Interviewer: A phenylalanine on an exposed strand marks this site. The target is a DUF3846 domain-containing protein from Streptomyces: MPKTTTTTESYALLLRTDGTFELLDWPNGTHVHLNTLYKAIGCQNVAAVDITDKLTMWLDDEGLYNGSVVNRPATLLYAAHQPPHQLYYGHAVITGGTDRHGNTLGLTRDQVLELVEHHLMTLDIPIPAQRTN

The starting minibinder has 93 residues: SLVVSFTYEEFLNATDADIADLFPQLVPFFTEIFAREMRAVGGDEEKRRELREELREVIARLLRLSLRLARRARALRAARAAASGGGGRRRRR

Computed backbone of the complex, before any changes:
């Protein structure tokens, strides 16, 4: 099966706390990337969480302090690749990895498909519920 | 923007019809991605043919995913119904 062209690394995936998701543009250019994250997540400061060498998750750096809800999709995605050690809060944006120059890469089409399939196949998987107010 | 609006809570309470509505939402999501790739390829007919074949394969994969989700939702409903019927006479006095 032939692979897609190299120009397909231009997407990000927004995973909302209610389980809905949205495809975002991730064009080359560092100035656009931060604004995309701020608008999609609804915050003024972001933290990066490395899921793998090829997947980075971006969240509100102050999500727990801001009273944000647990992001079940993001938490399950992390747990699929790493030993879980915390819950993640607020909307999450998934991007590709980092190139040798420190630039955050977008997702390929195949990565988007794999992420969507994982998300939908885990809709019924429980995570520890947040019991505190 | 391309949004899929199927929520966690909707899946927990989903009927077969609700799950079937997921497939029509997924198709435009990936068709737009392929349309962008097709424009980038331009007139290279070999690559355009390859992309059309890949799109057909993705569409087929999305349909199978939707059918698996429908089976999963039915299994969850059946498990809940069996638990309710089995719990009608509880352990005790």
């Amino acid at each position: 099966m032939p692979k897609t062209t190299t120009t397909t690394e231009s997407y990000a995936l927004l995973l909302r706390t209610d389980g809905t998701f949205e495809l975002l543009d991730w064009p080359n250019g560092t100035h656009v990337h931060l604004n995309t994250l701020y608008k999609a997540i609804g915050c003024q400061n972001v933290a990066a969480v490395d899921i793998t060498d090829k997947l980075t998750m971006w969240l509100d750096d102050e999500g727990l302090y801001n009273g944000s809800v647990v992001n079940r999709p993001a938490t399950l995605l992390y747990a699929a690749h790493q030993p879980p050690h915390q819950l993640y809060y607020g909307h999450a944006v998934i991007t590709g990895g980092t190139d040798r120059h420190g630039n955050t890469l977008g997702l390929t089409r195949d990565q988007v498909l794999e992420l969507v399939e994982h998300h939908l196949m885990t809709l019924d998987i429980p995570i520890p519920a947040q019991r505190t107010n | 923007s391309l949004v899929v609006s199927f929520t966690y809570e909707e899946f927990l309470n989903a009927t077969d019809a609700d799950i079937a509505d997921l497939f029509p939402q997924l198709v435009p999501f990936f068709t737009e991605i392929f349309a962008r790739e097709m424009r980038a390829v331009g007139g290279d007919e070999e690559k355009r043919r390859e992309l059309r074949e890949e799109l057909r394969e993705v569409i087929a994969r999305l349909l199978r995913l939707s059918l698996r989700l429908a089976r999963r939702a039915r299994a969850l409903r059946a498990a809940r119904a069996a638990a309710s019927g089995g719990g009608g006479r509880r352990r005790r006095r």

How do they meet?

Designer: The binder's N-terminus pairs with the strand carrying that residue, target F21, while its helices cover the target helix running from R109 to M121 and the loop beyond. Every structure and binding verdict here comes from computation, not measurement.

Interviewer: Rate L22F+F29R: helps, hurts, or neutral?

Designer: It hurts predicted binding, so the start remains the incumbent, our best so far. Binder F22 still meets target L120, but R29 only grazes target L23, where phenylalanine covered F21, L23 and V112. Charge probably suits that greasy patch poorly, though neither swap is isolated.

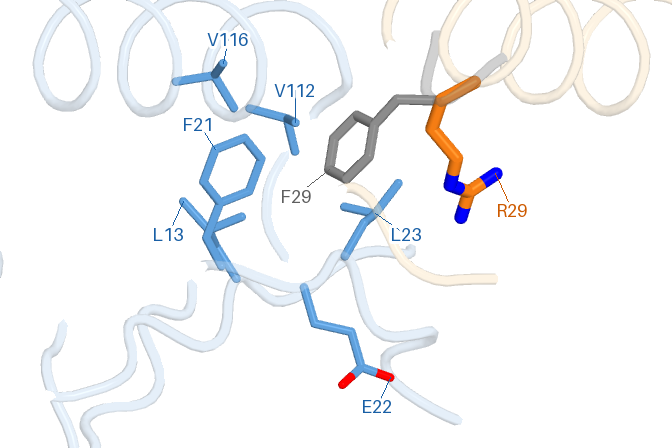
F29R near target F21, L23 and V112, with the old side chain gray, the new one orange and target residues blue. Dashes in these pictures mark polar contacts in a single prediction; a bond that most other predictions lack is treated as absent in the text.

Interviewer: L69A would impair recognition of the target. True?

Designer: True, in the prediction. Leucine in the binder's third helix rests on target L120 and M121; alanine hardly reaches the surface. Binder L22 and L26 also lose L120, suggesting that L69 supports a shared hydrophobic cluster.

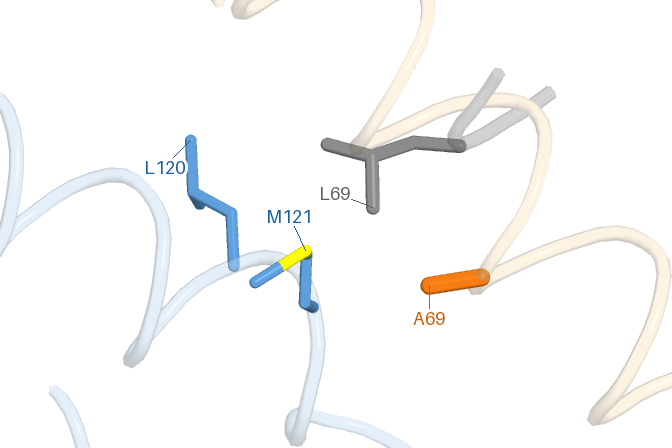
L69A beside target L120 and M121.

Interviewer: Does Y8R disrupt association?

Designer: No, predicted association improves, making this mutant the incumbent. Tyrosine in the first helix lay against target R72, L123 and D124. Arginine keeps the first two and hydrogen-bonds to the L123 backbone, which may outweigh the like charge of target R72.

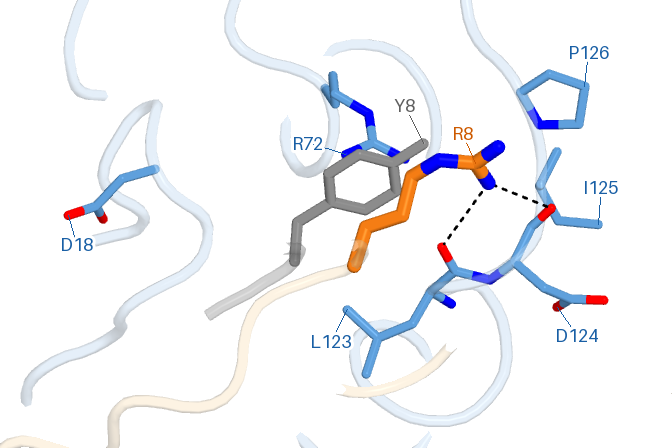
Y8R near target R72, L123 and D124.

Interviewer: Does E54A+L63Y+G87R favour binding or disfavour it?

Designer: Neither, by the prediction. Binder position 54 loses its salt bridge to target R109, and the other two positions have no steady target contact either way. That bridge seems dispensable in this combination.

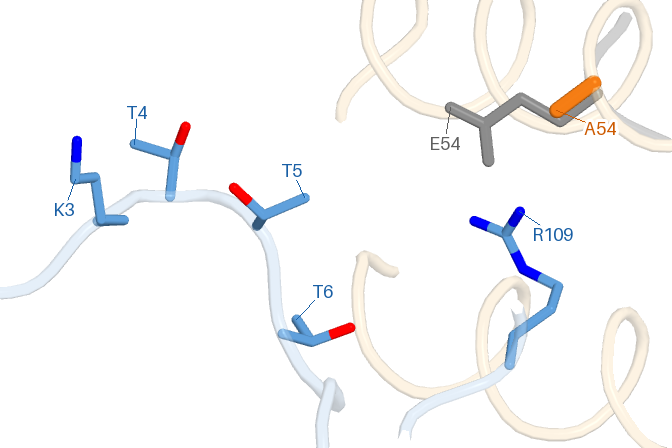
E54A near target R109 and K3 to T6.

Interviewer: Does the V3R mutant hold on as well as before?

Designer: Just as well, computationally, so the incumbent stays. Like valine, this N-terminal arginine lies against target E22. It also meets target R16, where added contact and charge repulsion may cancel.

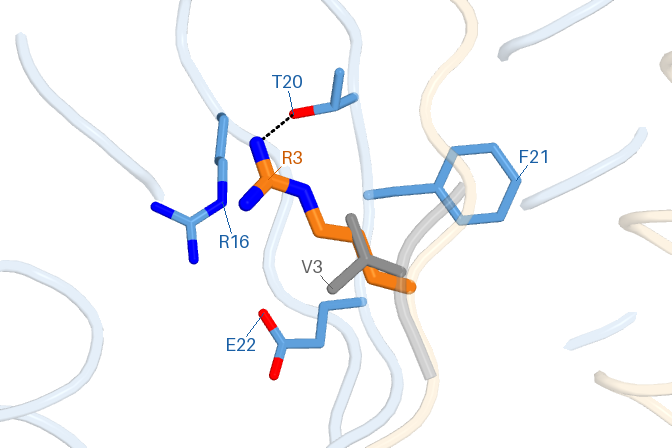
V3R between target R16 and E22.

Interviewer: How would you rate L2N+V3R+F23L?

Designer: It helps predicted binding and becomes the incumbent. Binder N2 keeps the backbone pairing with target L23 and replaces leucine's packing with a hydrogen bond to that backbone. Binder R3 stays on target E22, and binder position 23 has no steady contact. V3R alone was neutral, hinting at the other swaps or the combination.

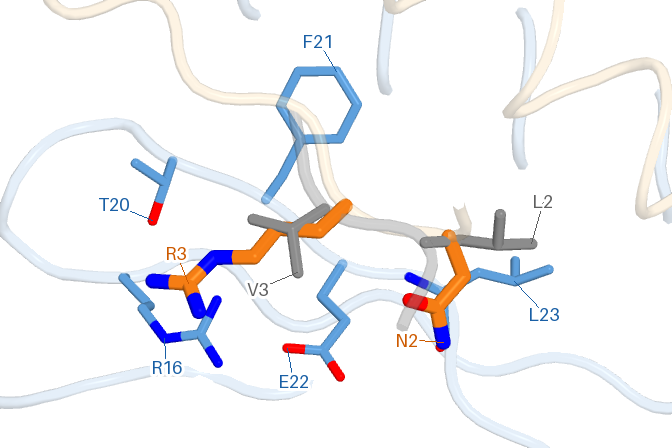
L2N and V3R along target T20 to L23, with R16 nearby.

Interviewer: R8Y would impair recognition. True?

Designer: True, modelled recognition weakens. Tyrosine's position gains a main-chain bond with target D18, but arginine's hydrogen bonds to the target L123 and D124 backbone vanish. Arginine presumably suits this loop because it can donate to exposed carbonyls.

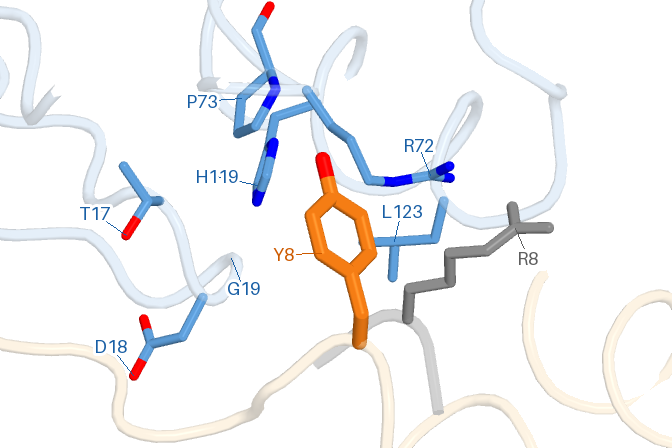
R8Y near target D18, R72 and L123.

Interviewer: Does A20Q+A82L disrupt association?

Designer: No, predicted association is unaffected. These positions in the second and third helices make no steady target contact with either old or new side chains.

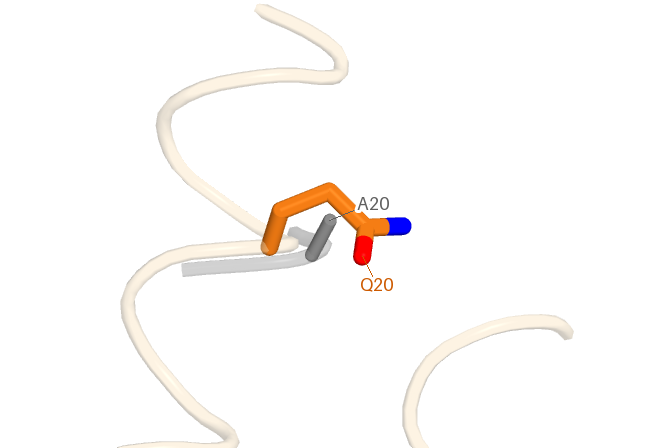
A20Q, with no target residue close enough to draw.

Interviewer: Is E46R favourable or unfavourable?

Designer: Neither, the prediction suggests. The charge reverses in the third helix, but neither side chain engages the target.

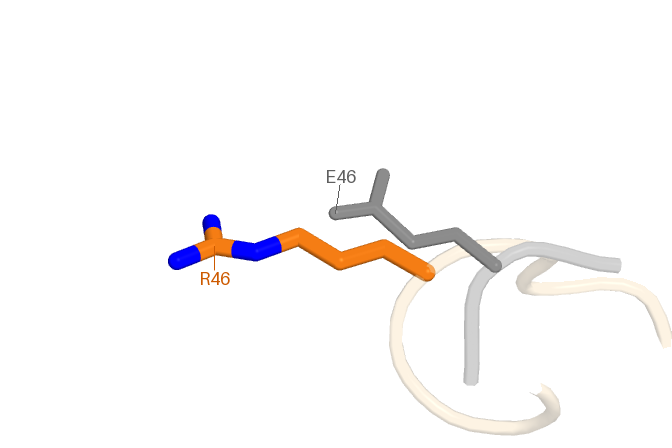
E46R, with no target residue within drawing range.

Interviewer: Does the E50Q mutant keep its hold?

Designer: Yes, about equally in the model. The third-helix glutamate only brushes target T4, so little is lost when glutamine makes no lasting contact.

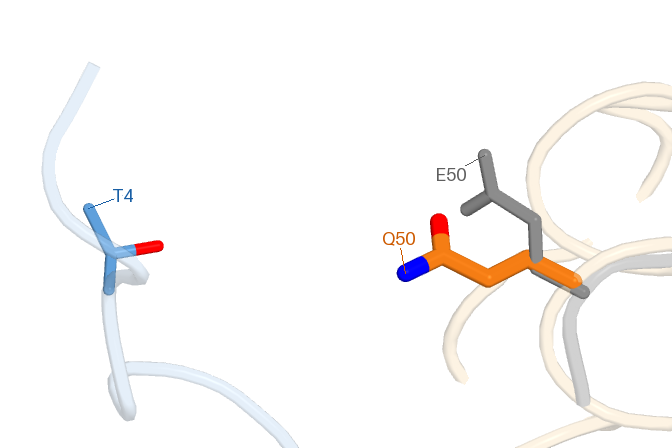
E50Q near target T4.

Interviewer: Rate binder R72Y.

Designer: It hurts predicted binding. This third-helix arginine forms a salt bridge with target D124 and hydrogen-bonds to the M121 backbone. Tyrosine touches both and hydrogen-bonds to D124, but lacks the charge that aspartate probably prefers. Binder R8 also loses D124.

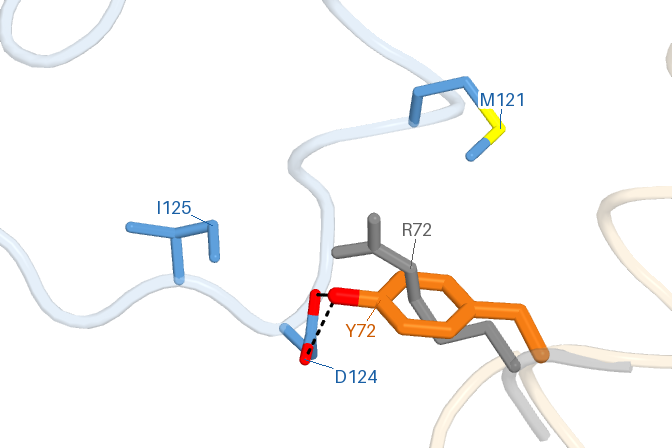
Binder R72Y beside target M121 and D124.

Interviewer: P24R+R36H would impair recognition. True?

Designer: Not true; predicted recognition improves, and this mutant becomes the incumbent. Both swaps lie in the second helix. Position 24 has no steady target contact, and H36 gives up arginine's salt bridge to target D25. The contacts don't explain the gain.

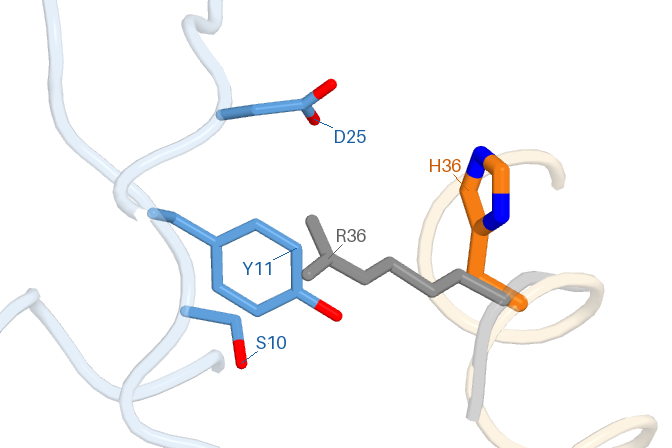
R36H near target S10, Y11 and D25.

Interviewer: Does L76I disturb association?

Designer: No, computed association holds steady. Both side chains reach target D124 from the third helix, and their similar size and greasiness plausibly make them interchangeable.

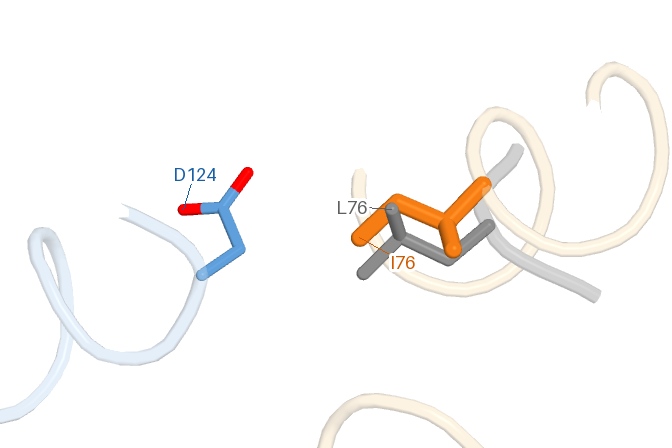
L76I beside target D124.

Interviewer: Does F11N+V58I+L69W favour binding or disfavour it?

Designer: It strongly disfavours predicted binding, leaving no reliable bound arrangement to inspect. Previously, binder F11 covered target L123 and D124, V58 skimmed L113, and L69 sat on L120 and M121. Tryptophan might crowd that spot, but the blame cannot be assigned.

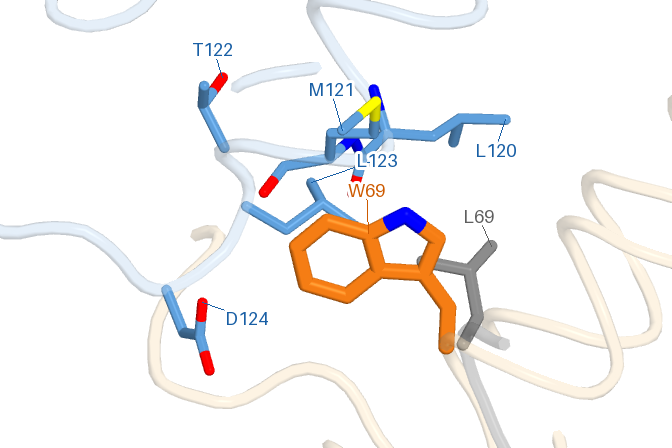
L69W near target L120 to D124.

Interviewer: Does the V4Y+F6M mutant hold on as well?

Designer: No, its predicted hold is far weaker. Binder Y4 still touches target F21, and M6 touches L123, but the backbone bonds from binder positions 2 and 4 to target L23 and F21 disappear. The pair seems to unsettle the strand pairing.

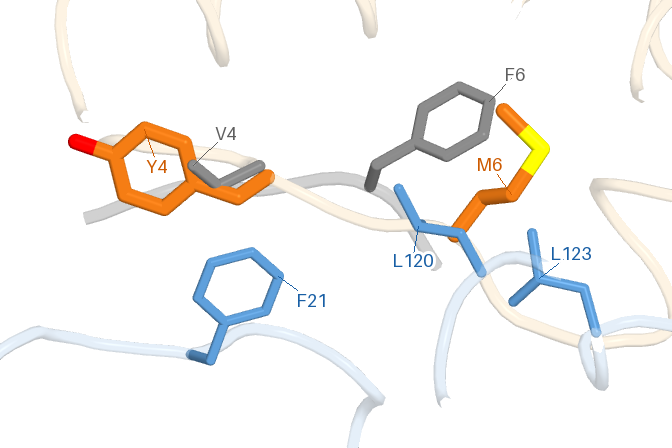
V4Y and F6M near target F21, L120 and L123.

Interviewer: What is the verdict on F29Q+F34Y+L65A?

Designer: It hurts predicted binding badly. Binder Q29 keeps only a glancing touch on target L23, Y34 stays on R109, and A65 in the third helix lets go of E117 and M121. Losing hydrophobic cover in separate places is a plausible cause.

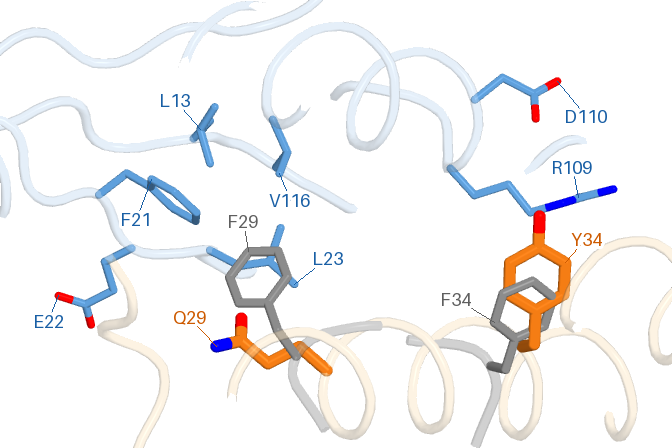
F29Q and F34Y near target F21, L23 and R109.

Interviewer: L22Q+I33V+F34W would impair recognition. True?

Designer: True, and severely, by the prediction. Along the second helix, Q22 leaves target L120, V33 keeps Y11 but loses L23 and R109, and W34 scarcely meets R109. The helix appears to fit less snugly, with no single swap isolated.

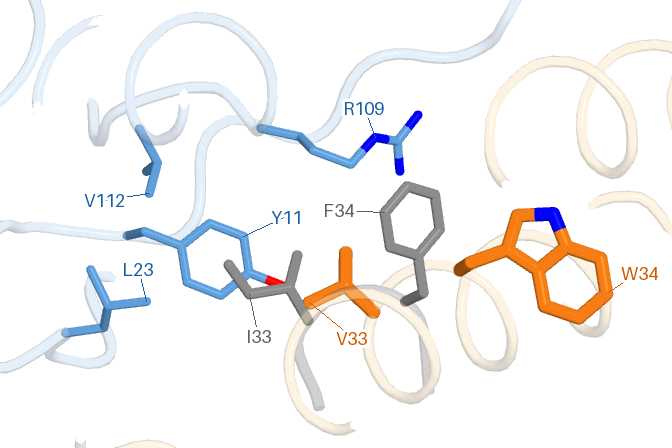
I33V and F34W near target Y11, L23, R109 and V112.

Interviewer: Does F29H+E37Q disrupt association?

Designer: Yes, predicted association falls sharply. Binder H29 keeps target L23 but loses F21, E22 and V112. Binder Q37 drops the hydrogen bond to target Y11, gains one to the T5 backbone, and trades the R109 salt bridge for a hydrogen bond. Either swap could be responsible.

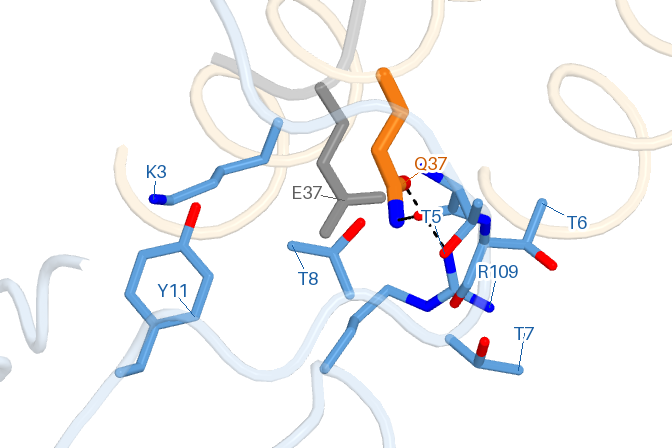
E37Q near target T5, Y11 and R109.

Interviewer: Does R3E+F11K favour binding or disfavour it?

Designer: Neither, as modelled. Binder E3 gains a salt bridge with target R16 but faces like-charged E22. Binder K11 keeps phenylalanine's contacts, bridges to target D124 and hydrogen-bonds to the L120 and M121 backbone. Binder R8 meanwhile loses its backbone bonds, perhaps offsetting those gains.

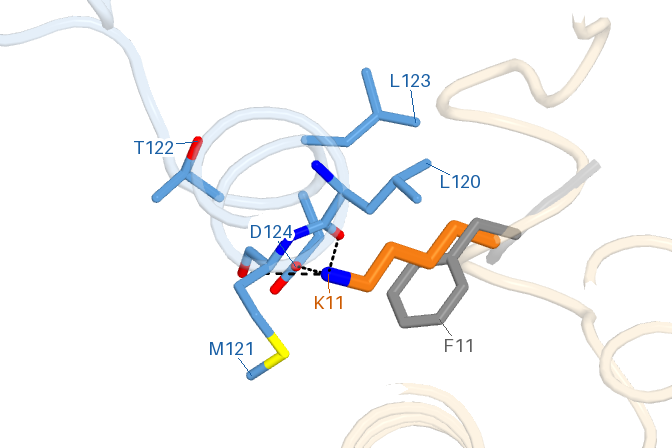
F11K beside target L120 to D124.

Interviewer: Which design comes out best?

Designer: The incumbent carrying L2N+V3R+Y8R+F23L+P24R+R36H, predicted to bind far better than the start, with a confidently modelled interface: SNRVSFTREEFLNATDADIADLLRQLVPFFTEIFAHEMRAVGGDEEKRRELREELREVIARLLRLSLRLARRARALRAARAAASGGGGRRRRR

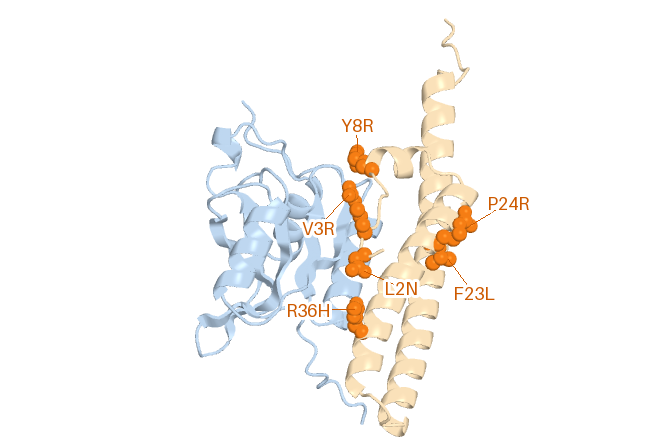
The final complex, with the target pale blue, the binder pale orange and side chains that differ from the start as orange spheres.

Interviewer: So what does this target want?

Designer: The predictions favour backbone pairing from binder positions 2 and 4 to target L23 and F21, with V4 and F6 retained and either charge tolerated at 3. They favour hydrophobic cover: binder F29 over target F21, L23 and V112, I33 and F34 toward R109, and L22, L65 and L69 around L120 and M121. Of these, only L69 is tested alone, so the others are inferred from combined swaps.

At the edges, they favour arginines at binder 8 and 72 for the target's L123 and D124 loop, and probably an acid at binder 37 for target R109. They argue against tyrosine in place of those arginines, polar residues at 29, shrinking 69, and anything that loosens the strand pairing.